# Side-chain requirements of a minibinder for a SUN domain-containing protein 2-like target

The target is SUN domain-containing protein 2-like, from Neopterygii: MHPGKCWAFSGSQGFLTIALSLPVRVTHVTLEHIPKSLSPTGRIDSAPREFAVYGLSGFDEQEEGKFLGRFTYNSDGEPIQTFELPDSVKDVYRAVQLRVLSNWGNPEYSCVYRFRVHGQPLPH

The starting design is an 85-residue minibinder: QTEEEFLKEMEKEAEEALKEGKKVIPPAIVKANGNEFFFDEDGEVYSAKDGKNNVLFKITFTIDDDHVEADFTVVGYSKDSSKYQ

A model of the two together, with the target as the first chain:
């Protein structure tokens, strides 16, 4: 992972929607940032801080979606952080939306380096 | 070709790969802040415009036993991104 090779967006709020190739019972998400040791400033101010995850039945961005959870990426934690959804919302979705709500102090932009969705396929 | 038609094609390919125990072909569509990505018909890499820059994404969709993983990562830019951290 190379510093600056991220999806950068202005401000502290951004949305990323991923269509799943097949219906998936979503259980976890993983968010990754560069370690502080690779940051030119020794800080990761552009890292997401608070973020929410939504499940969608389709790919229509006008769909409000099902709230799956709100989490905090810990800037003092491991670079790779995995977040389990509550059992009450572990269900089948055709798309997942990451909503970044704040960052760790960068006034100009935020960065998403890697985002993963984990789950189980719908049985056939 | 519409997004819905494209998604149905990608879903069919994923279902066929799953039946054969093969690695699933890349997922269908990603949108970032309302910007649409266009699939390269020959590639696993997607691009989106962000002003004058193109961000190059890779999305993989992996099935292992009863586990599925969709993995979004950035693989490059068409211009210098060194100012980001």
């Amino acid at each position: 992972m190379h510093p600056g090779k991220c999806w950068a967006f202005s401000g502290s709020q951004g949305f990323l929607t991923i269509a799943l190739s097949l219906p998936v019972r979503v259980t976890h998400v993983t968010l990754e940032h560069i370690p502080k040791s690779l940051s030119p400033t020794g800080r990761i101010d552009s890292a997401p801080r608070e973020f929410a995850v939504y499940g969608l039945s389709g790919f229509d961005e006008q769909e409000e979606g099902k709230f799956l959870g709100r989490f905090t990426y810990n800037s003092d934690g491991e670079p790779i952080q995995t977040f389990e959804l509550p059992d009450s919302v572990k269900d089948v979705y055709r798309a997942v939306q990451l909503r970044v709500l704040s960052n760790w102090g960068n006034p100009e932009y935020s960065c998403v380096y890697r985002f993963r969705v984990h789950g189980q396929p719908l049985p056939h | 070709q519409t997004e819905e038609e494209f998604l149905k094609e990608m879903e069919k390919e994923a279902e066929e790969a799953l039946k054969e125990g093969k690695k699933v072909i890349p997922p269908a569509i990603v949108k970032a802040n309302g910007n649409e990505f266009f699939f390269d018909e020959d590639g696993e890499v997607y691009s989106a415009k962000d002003g004058k820059n193109n961000v190059l994404f890779k999305i993989t969709f992996t099935i292992d036993d009863d586990h599925v993983e969709a993995d979004f990562t950035v693989v490059g830019y068409s211009k210098d991104s060194s100012k980001y951290q």

The site consists largely of β-strands. The binder's first strand pairs with the target's Phe15–Ala19 stretch and its fifth strand with the target's Phe115–Gly119, while its helix and C-terminal tail cover neighbouring surfaces. All structures and effects on binding described here come from computation, not experiment. Each mutant is compared with the baseline, the best design at that point.

## The rim and the first strand

Asp66→Gln alters a binder loop residue that only grazes the target's Gly119, Gln120 and Pro121. Predicted affinity is essentially unchanged, and the baseline stands. Glutamine remains just as peripheral, which suggests that this charge contributes little.

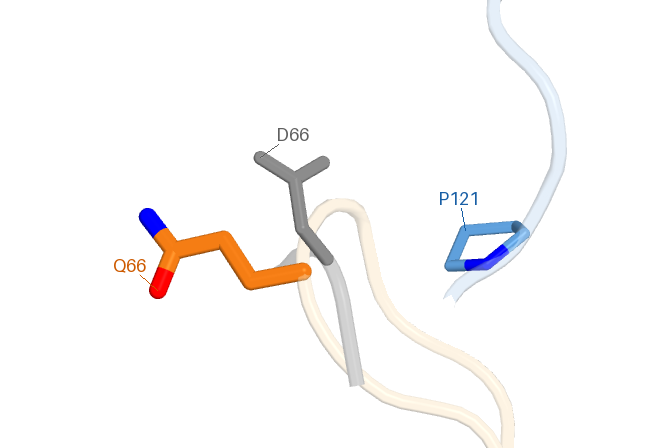
Asp66→Gln beside the target's Pro121, with the old side chain gray, the new one orange and target residues blue. Only one of the repeated predictions is pictured each time, with dashes for its possible hydrogen bonds; the text follows the consensus of the predictions, so the two can differ.

In the binder's helix, Leu18→Gln replaces a side chain in faint contact with the target's Leu22, Pro121 and His124. The predicted effect is neutral, so leucine stays. Glutamine rests against Pro121, but a contact at the rim probably buries too little surface to matter.

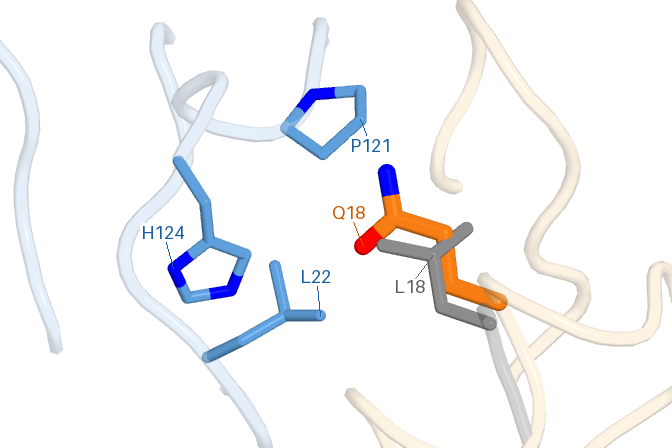
Leu18→Gln with the target's Leu22, Pro121 and His124.

Ile29→Val shortens a first-strand residue that pairs with the backbone of the target's Ala19 and packs against its Phe59. This is expected neither to help nor to hurt, and is not adopted. Valine loses Phe59 but keeps the pairing, while the binder's Ile59 gains contact with the target's Ile18. Both side chains are β-branched and well suited to a strand, which may explain the tolerance.

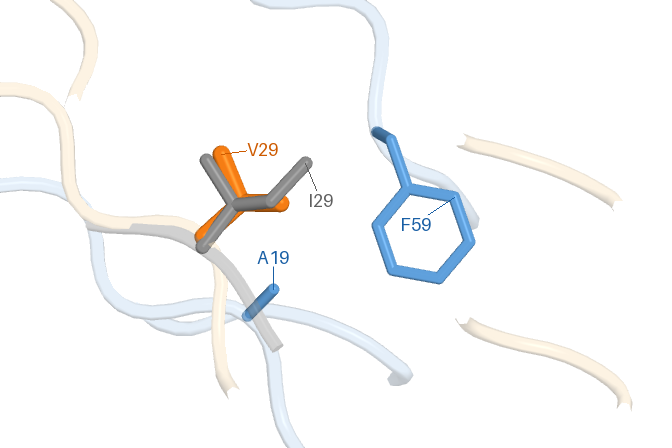
Ile29→Val with the target's Ala19 and Phe59.

## The C-terminal segment and the surface around Trp7

The binder's last residue lies against the target's Pro40 and hydrogen-bonds through its backbone to Ser46, Tyr109 and Tyr113. With Gln85→Leu, predicted affinity holds level and the baseline is retained. Leucine keeps these interactions and adds the target's Pro3, though the binder's Tyr77 and Tyr84 each lose a contact. Reliance on backbone bonds probably makes the side chain replaceable.

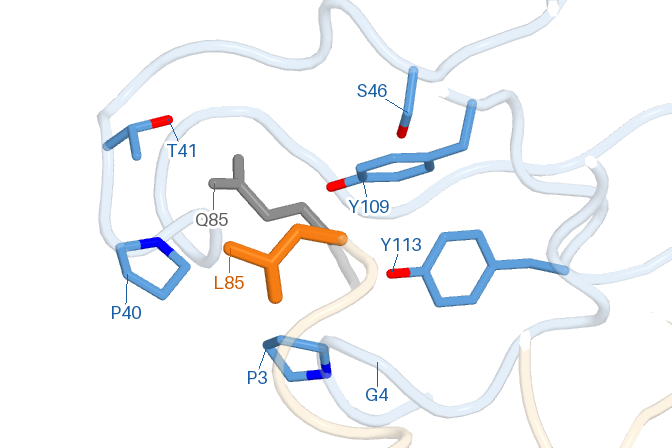
Gln85→Leu among the target's Pro3, Pro40, Ser46, Tyr109 and Tyr113.

Tyr77→Met removes a fifth-strand tyrosine that packs on the target's Cys6 and hydrogen-bonds to the backbone of Cys6 and Ala8. The mutant is expected to bind about as well as the baseline and is set aside. Methionine settles against the target's Gly4 and Lys5, and this packing may offset the lost bonds.

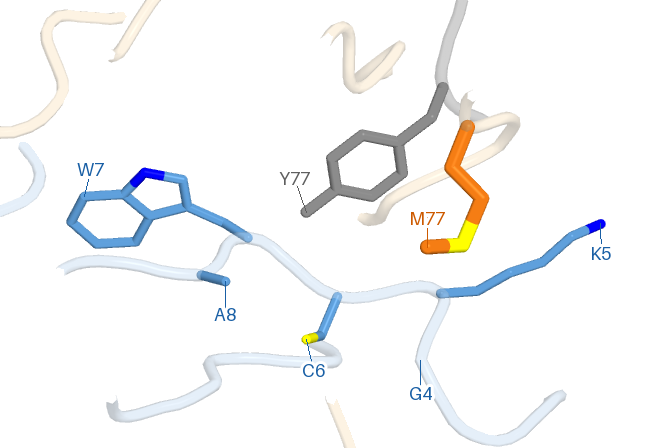
Tyr77→Met beside the target's Gly4, Lys5, Cys6 and Ala8.

Ala32→Leu enlarges a first-strand side chain that touches the target's Trp7. Predicted affinity increases greatly, and the mutant becomes the baseline. Leucine reaches the target's Leu16 as well as Trp7. Elsewhere, the binder's Val55 meets Trp7, its Ile59 meets the target's Ile18, and its Thr73 hydrogen-bonds to the target's Arg114, while its Ala14 leaves the target's Ser21. The likely reason for the gain is that leucine fills hydrophobic space that a methyl group leaves empty.

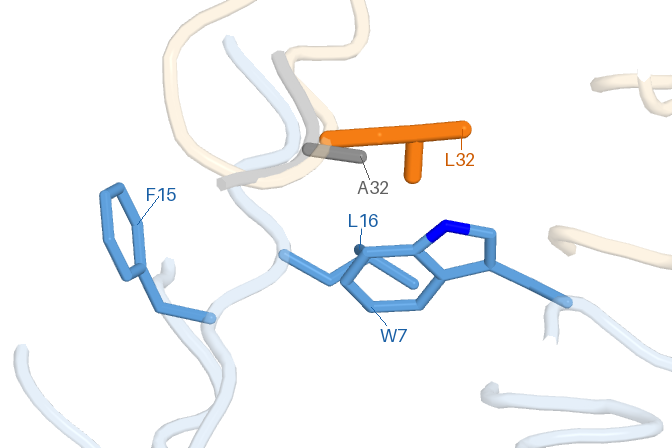
Ala32→Leu with the target's Trp7, Phe15 and Leu16.

Lys83→Ala trims a tail residue that just brushes the target's Tyr109. The predicted effect is negative, and lysine is kept. Alanine makes a backbone hydrogen bond to Tyr109, while the binder's distant Leu7 loses the target's Phe59. These changes offer no clear explanation.

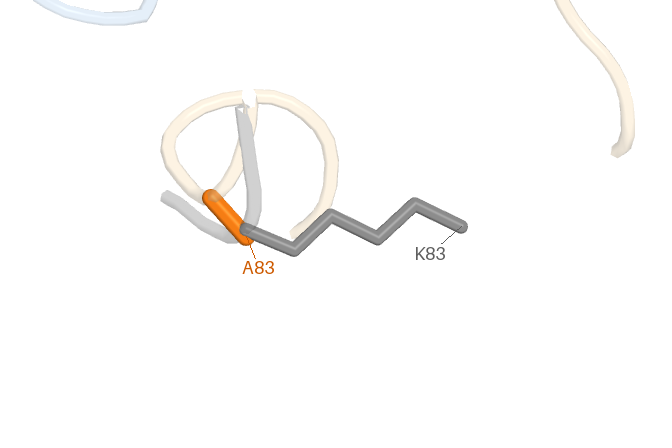
Lys83→Ala, with no target residue close enough to be drawn.

## The Leu20 region and the fifth strand

Phe61→Ile changes a fourth-strand residue that covers the target's Leu20, Ser21 and Val24. No appreciable change in affinity is predicted, so phenylalanine remains. Isoleucine retains only Leu20, suggesting that a smaller hydrophobic group is enough here.

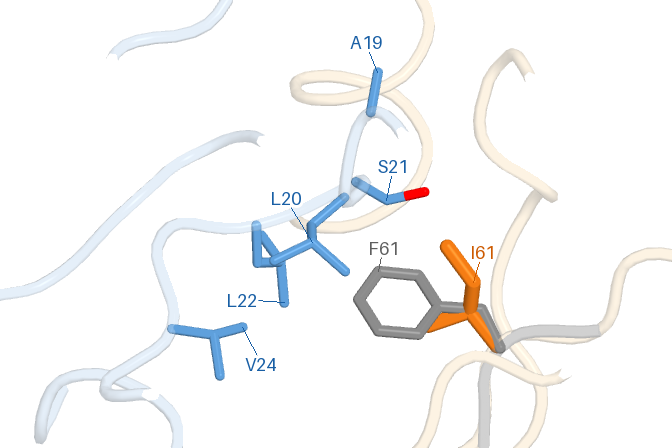
Phe61→Ile with the target's Leu20, Ser21 and Val24.

Ala28→Gly deletes a methyl group that sits against the target's Leu20, just before the binder's first strand. The edit is expected to hurt and is discarded. Glycine only skims the target's Ala19 and Ser21, although the binder's Glu11, Glu15 and Ile63 gain contact with its Leu22. Lost packing and a more flexible backbone may both contribute.

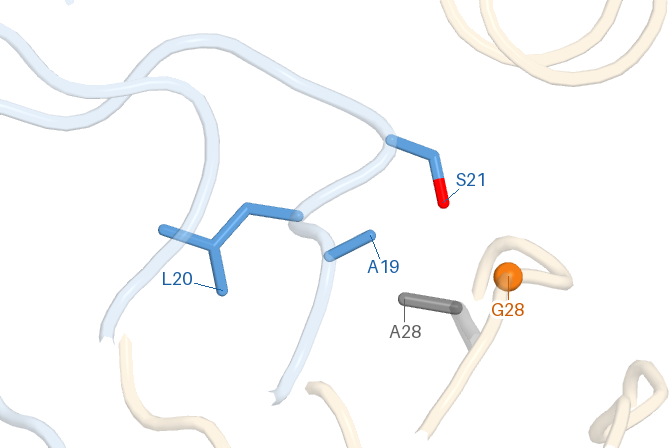
Ala28→Gly with the target's Ala19, Leu20 and Ser21.

Tyr77→Ser returns to the tyrosine that packs on the target's Cys6 and bonds to the backbone of Cys6 and Ala8. This mutant is expected to be a weaker binder, leaving the baseline in place. Serine makes no lasting target contact, and the binder's Ser81 loses its bond to the target's Gly4, though Gln85 gains one to the target's Ser39. Unlike methionine, serine seems too short to offer packing in exchange for the tyrosine's bonds.

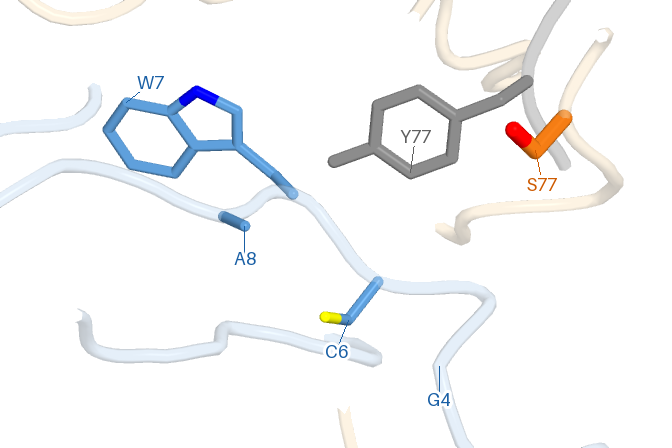
Tyr77→Ser beside the target's Gly4, Cys6 and Ala8.

Phe72→Tyr adds a hydroxyl to a fifth-strand residue that packs against the target's Trp7 and Leu16 and pairs with the backbone of its Phe115. Predicted affinity decreases sharply, and the edit is dropped. Tyrosine keeps Leu16 and the pairing, but both it and the binder's Val55 lose Trp7, and the binder's Ser81 again releases the target's Gly4. The hydroxyl probably crowds a nonpolar cluster that offers it no hydrogen-bond partner.

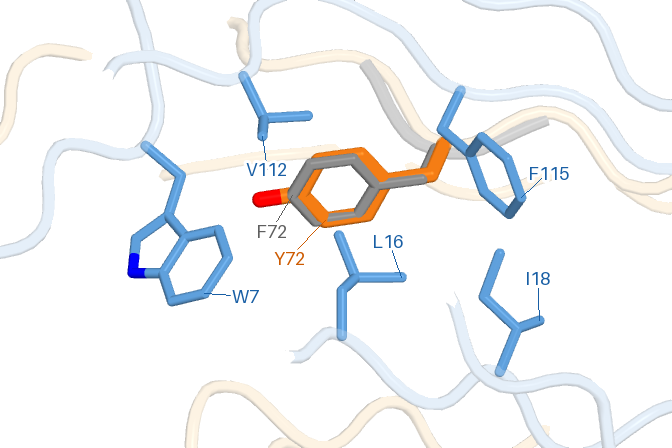
Phe72→Tyr among the target's Trp7, Leu16, Ile18 and Phe115.

Further along that strand, Val74→Ser replaces a residue that contacts the target's Lys5, Cys6 and Trp7 and pairs with its Tyr113. The predicted effect is negative, so valine stays. Serine preserves the pairing and hydrogen-bonds to the backbone of Cys6 and Trp7, but of the three residues packs only on Cys6. Nearby contacts rearrange, with the binder's Phe57 replacing Val55 against Trp7. The new polar bonds apparently fail to repay the loss of valine's hydrophobic surface.

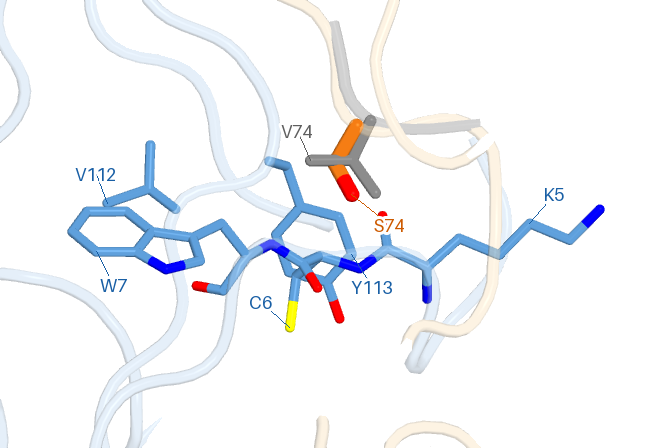
Val74→Ser with the target's Lys5, Cys6, Trp7 and Tyr113.

## Loops and strand edges

Lys52→Leu alters a binder loop residue with no persistent target contact. The predicted effect is positive, and this mutant becomes the baseline, carrying Leu32 with it. Leucine packs against the target's Ala8, Phe9, Ser10 and Tyr109 and forms a backbone hydrogen bond with Ala8. The binder's Asn53 takes over the bonds to the target's Cys6 and Ala8 from Tyr77, and its Pro27 gains a backbone bond to the target's Ser21. A nonpolar side chain probably lets the loop settle onto a surface that the charged lysine left unused.

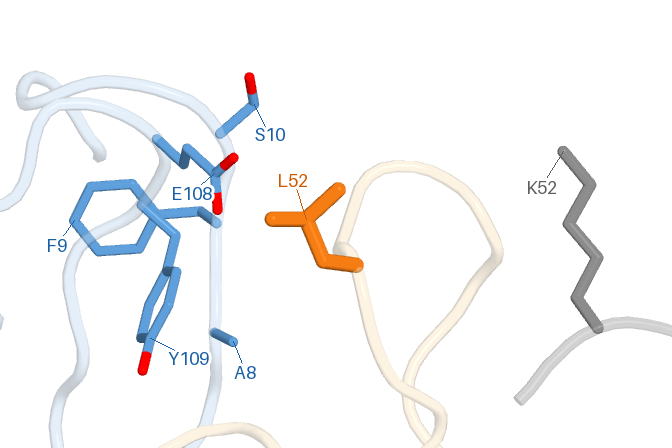
Lys52→Leu with the target's Ala8, Phe9, Ser10 and Tyr109, the old binder being laid onto the new pose.

His67→Lys changes a fifth-strand residue at the fringe of the target's Gly119 and Pro121. Predicted affinity scarcely moves, and histidine is retained. The binder's Ile63 gains contact with Pro121, but lysine stays as marginal as histidine, consistent with an exposed, undemanding position.

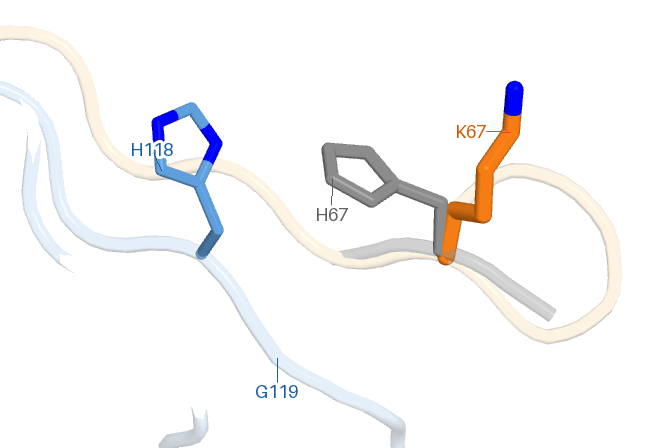
His67→Lys beside the target's His118 and Gly119.

Tyr77→Ser is now made in the Leu52 background, where the tyrosine lies against the target's Gly4 and Lys5. Here the predicted effect is neutral, and the edit is not carried forward. Serine hydrogen-bonds to the backbone of Gly4, which the binder's Ser81 also touches. The earlier penalty probably disappears because Asn53 now supplies the bonds to the target's Cys6 and Ala8. The cost of an edit can thus depend on the rest of the binder.

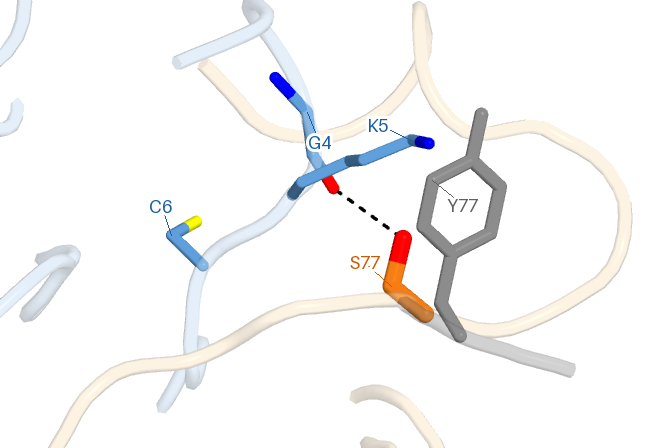
Tyr77→Ser with the target's Gly4, Lys5 and Cys6.

Ile29→Leu swaps isomers at a residue whose only remaining target contact is backbone pairing with Ala19. The edit is expected to hurt, so isoleucine stays. Leucine keeps the pairing and packs on Ala19, but the binder's Met10 and Pro27 lose the target's Ser21, and its Ala28 loses the target's Leu20. Since valine was tolerated on an earlier baseline, β-branching may be what holds this segment in shape.

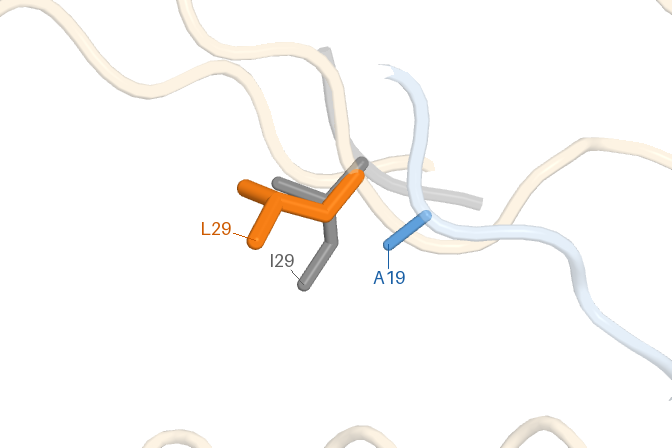
Ile29→Leu beside the target's Ala19.

Asp65→Lys reverses the charge of a binder loop residue that scarcely reaches the target's Pro121. The mutant is expected to be a much weaker binder and is rejected. Lysine is equally peripheral, yet the binder's Met10 and Ala28 lose the target's Ser21 and Leu20, respectively, and its Glu69 loses a salt bridge to the target's Arg116. Direct contacts at position 65 do not explain this; aspartate may stabilize the turn into the fifth strand.

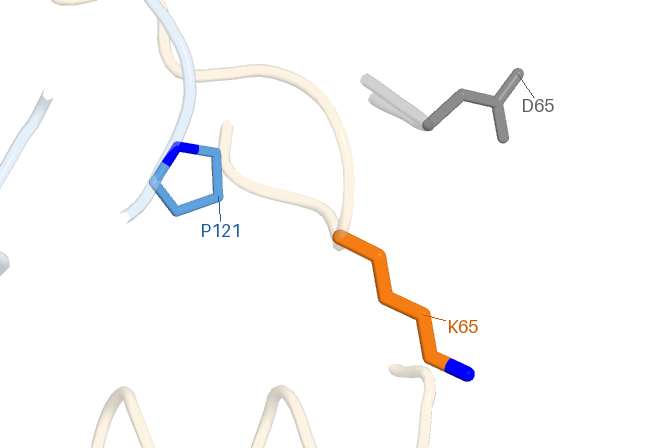
Asp65→Lys near the target's Pro121, with the old binder laid onto the new pose.

Asp50→Asn neutralizes a binder loop residue that has no stable contact with the target. The predicted effect is strongly negative, and the baseline holds. Asparagine lightly touches the target's Trp7, while the binder's Met10, Phe61 and Glu69 lose, respectively, the target's Ser21, Leu22 and the salt bridge to Arg116. The cause is uncertain, but the carboxylate may help organize the loop bearing Leu52.

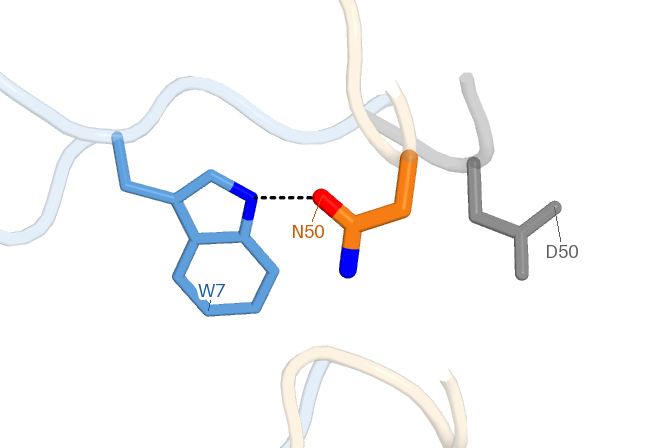
Asp50→Asn near the target's Trp7.

## The interface as a whole

The best design carries Ala32→Leu + Lys52→Leu. It has a confidently modelled interface and is expected to be a much stronger binder than the starting design.

Its sequence is: QTEEEFLKEMEKEAEEALKEGKKVIPPAIVKLNGNEFFFDEDGEVYSAKDGLNNVLFKITFTIDDDHVEADFTVVGYSKDSSKYQ

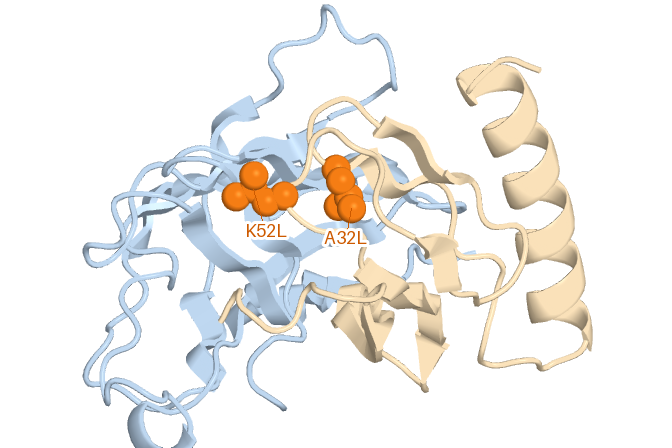
The final complex, with the target pale blue, the binder pale orange and the side chains that differ from the start as orange spheres.

The predictions favor a binder that pairs with both target strands, through binder positions 29, 31 and 33 on one side and 68, 70, 72 and 74 on the other. Around the target's Trp7 and Leu16, they favor nonpolar side chains: leucine at binder position 32, phenylalanine at 72 and valine at 74. Leucine at 52 extends the interface across the target's Ala8–Ser10 and Tyr109, with the binder's Asn53 bonding to the adjacent backbone. Near the target's Ala19 and Leu20, the binder is best served by alanine at 28, a β-branched residue at 29 and a hydrophobic one at 61. Its Glu11, Glu69 and Asp71 form modelled salt bridges with the target's Arg94, Arg116 and Arg114, although none was edited.

Binder positions 18, 66, 67 and 85 tolerate the replacements tried, as does 77 with serine once Leu52 is present. The predictions disfavor added hydroxyls at 72 and 74, glycine at 28 and leucine at 29. They also favor keeping the binder's Asp50, Asp65 and Lys83, whose replacement lowers predicted affinity even though they make little or no contact with the target.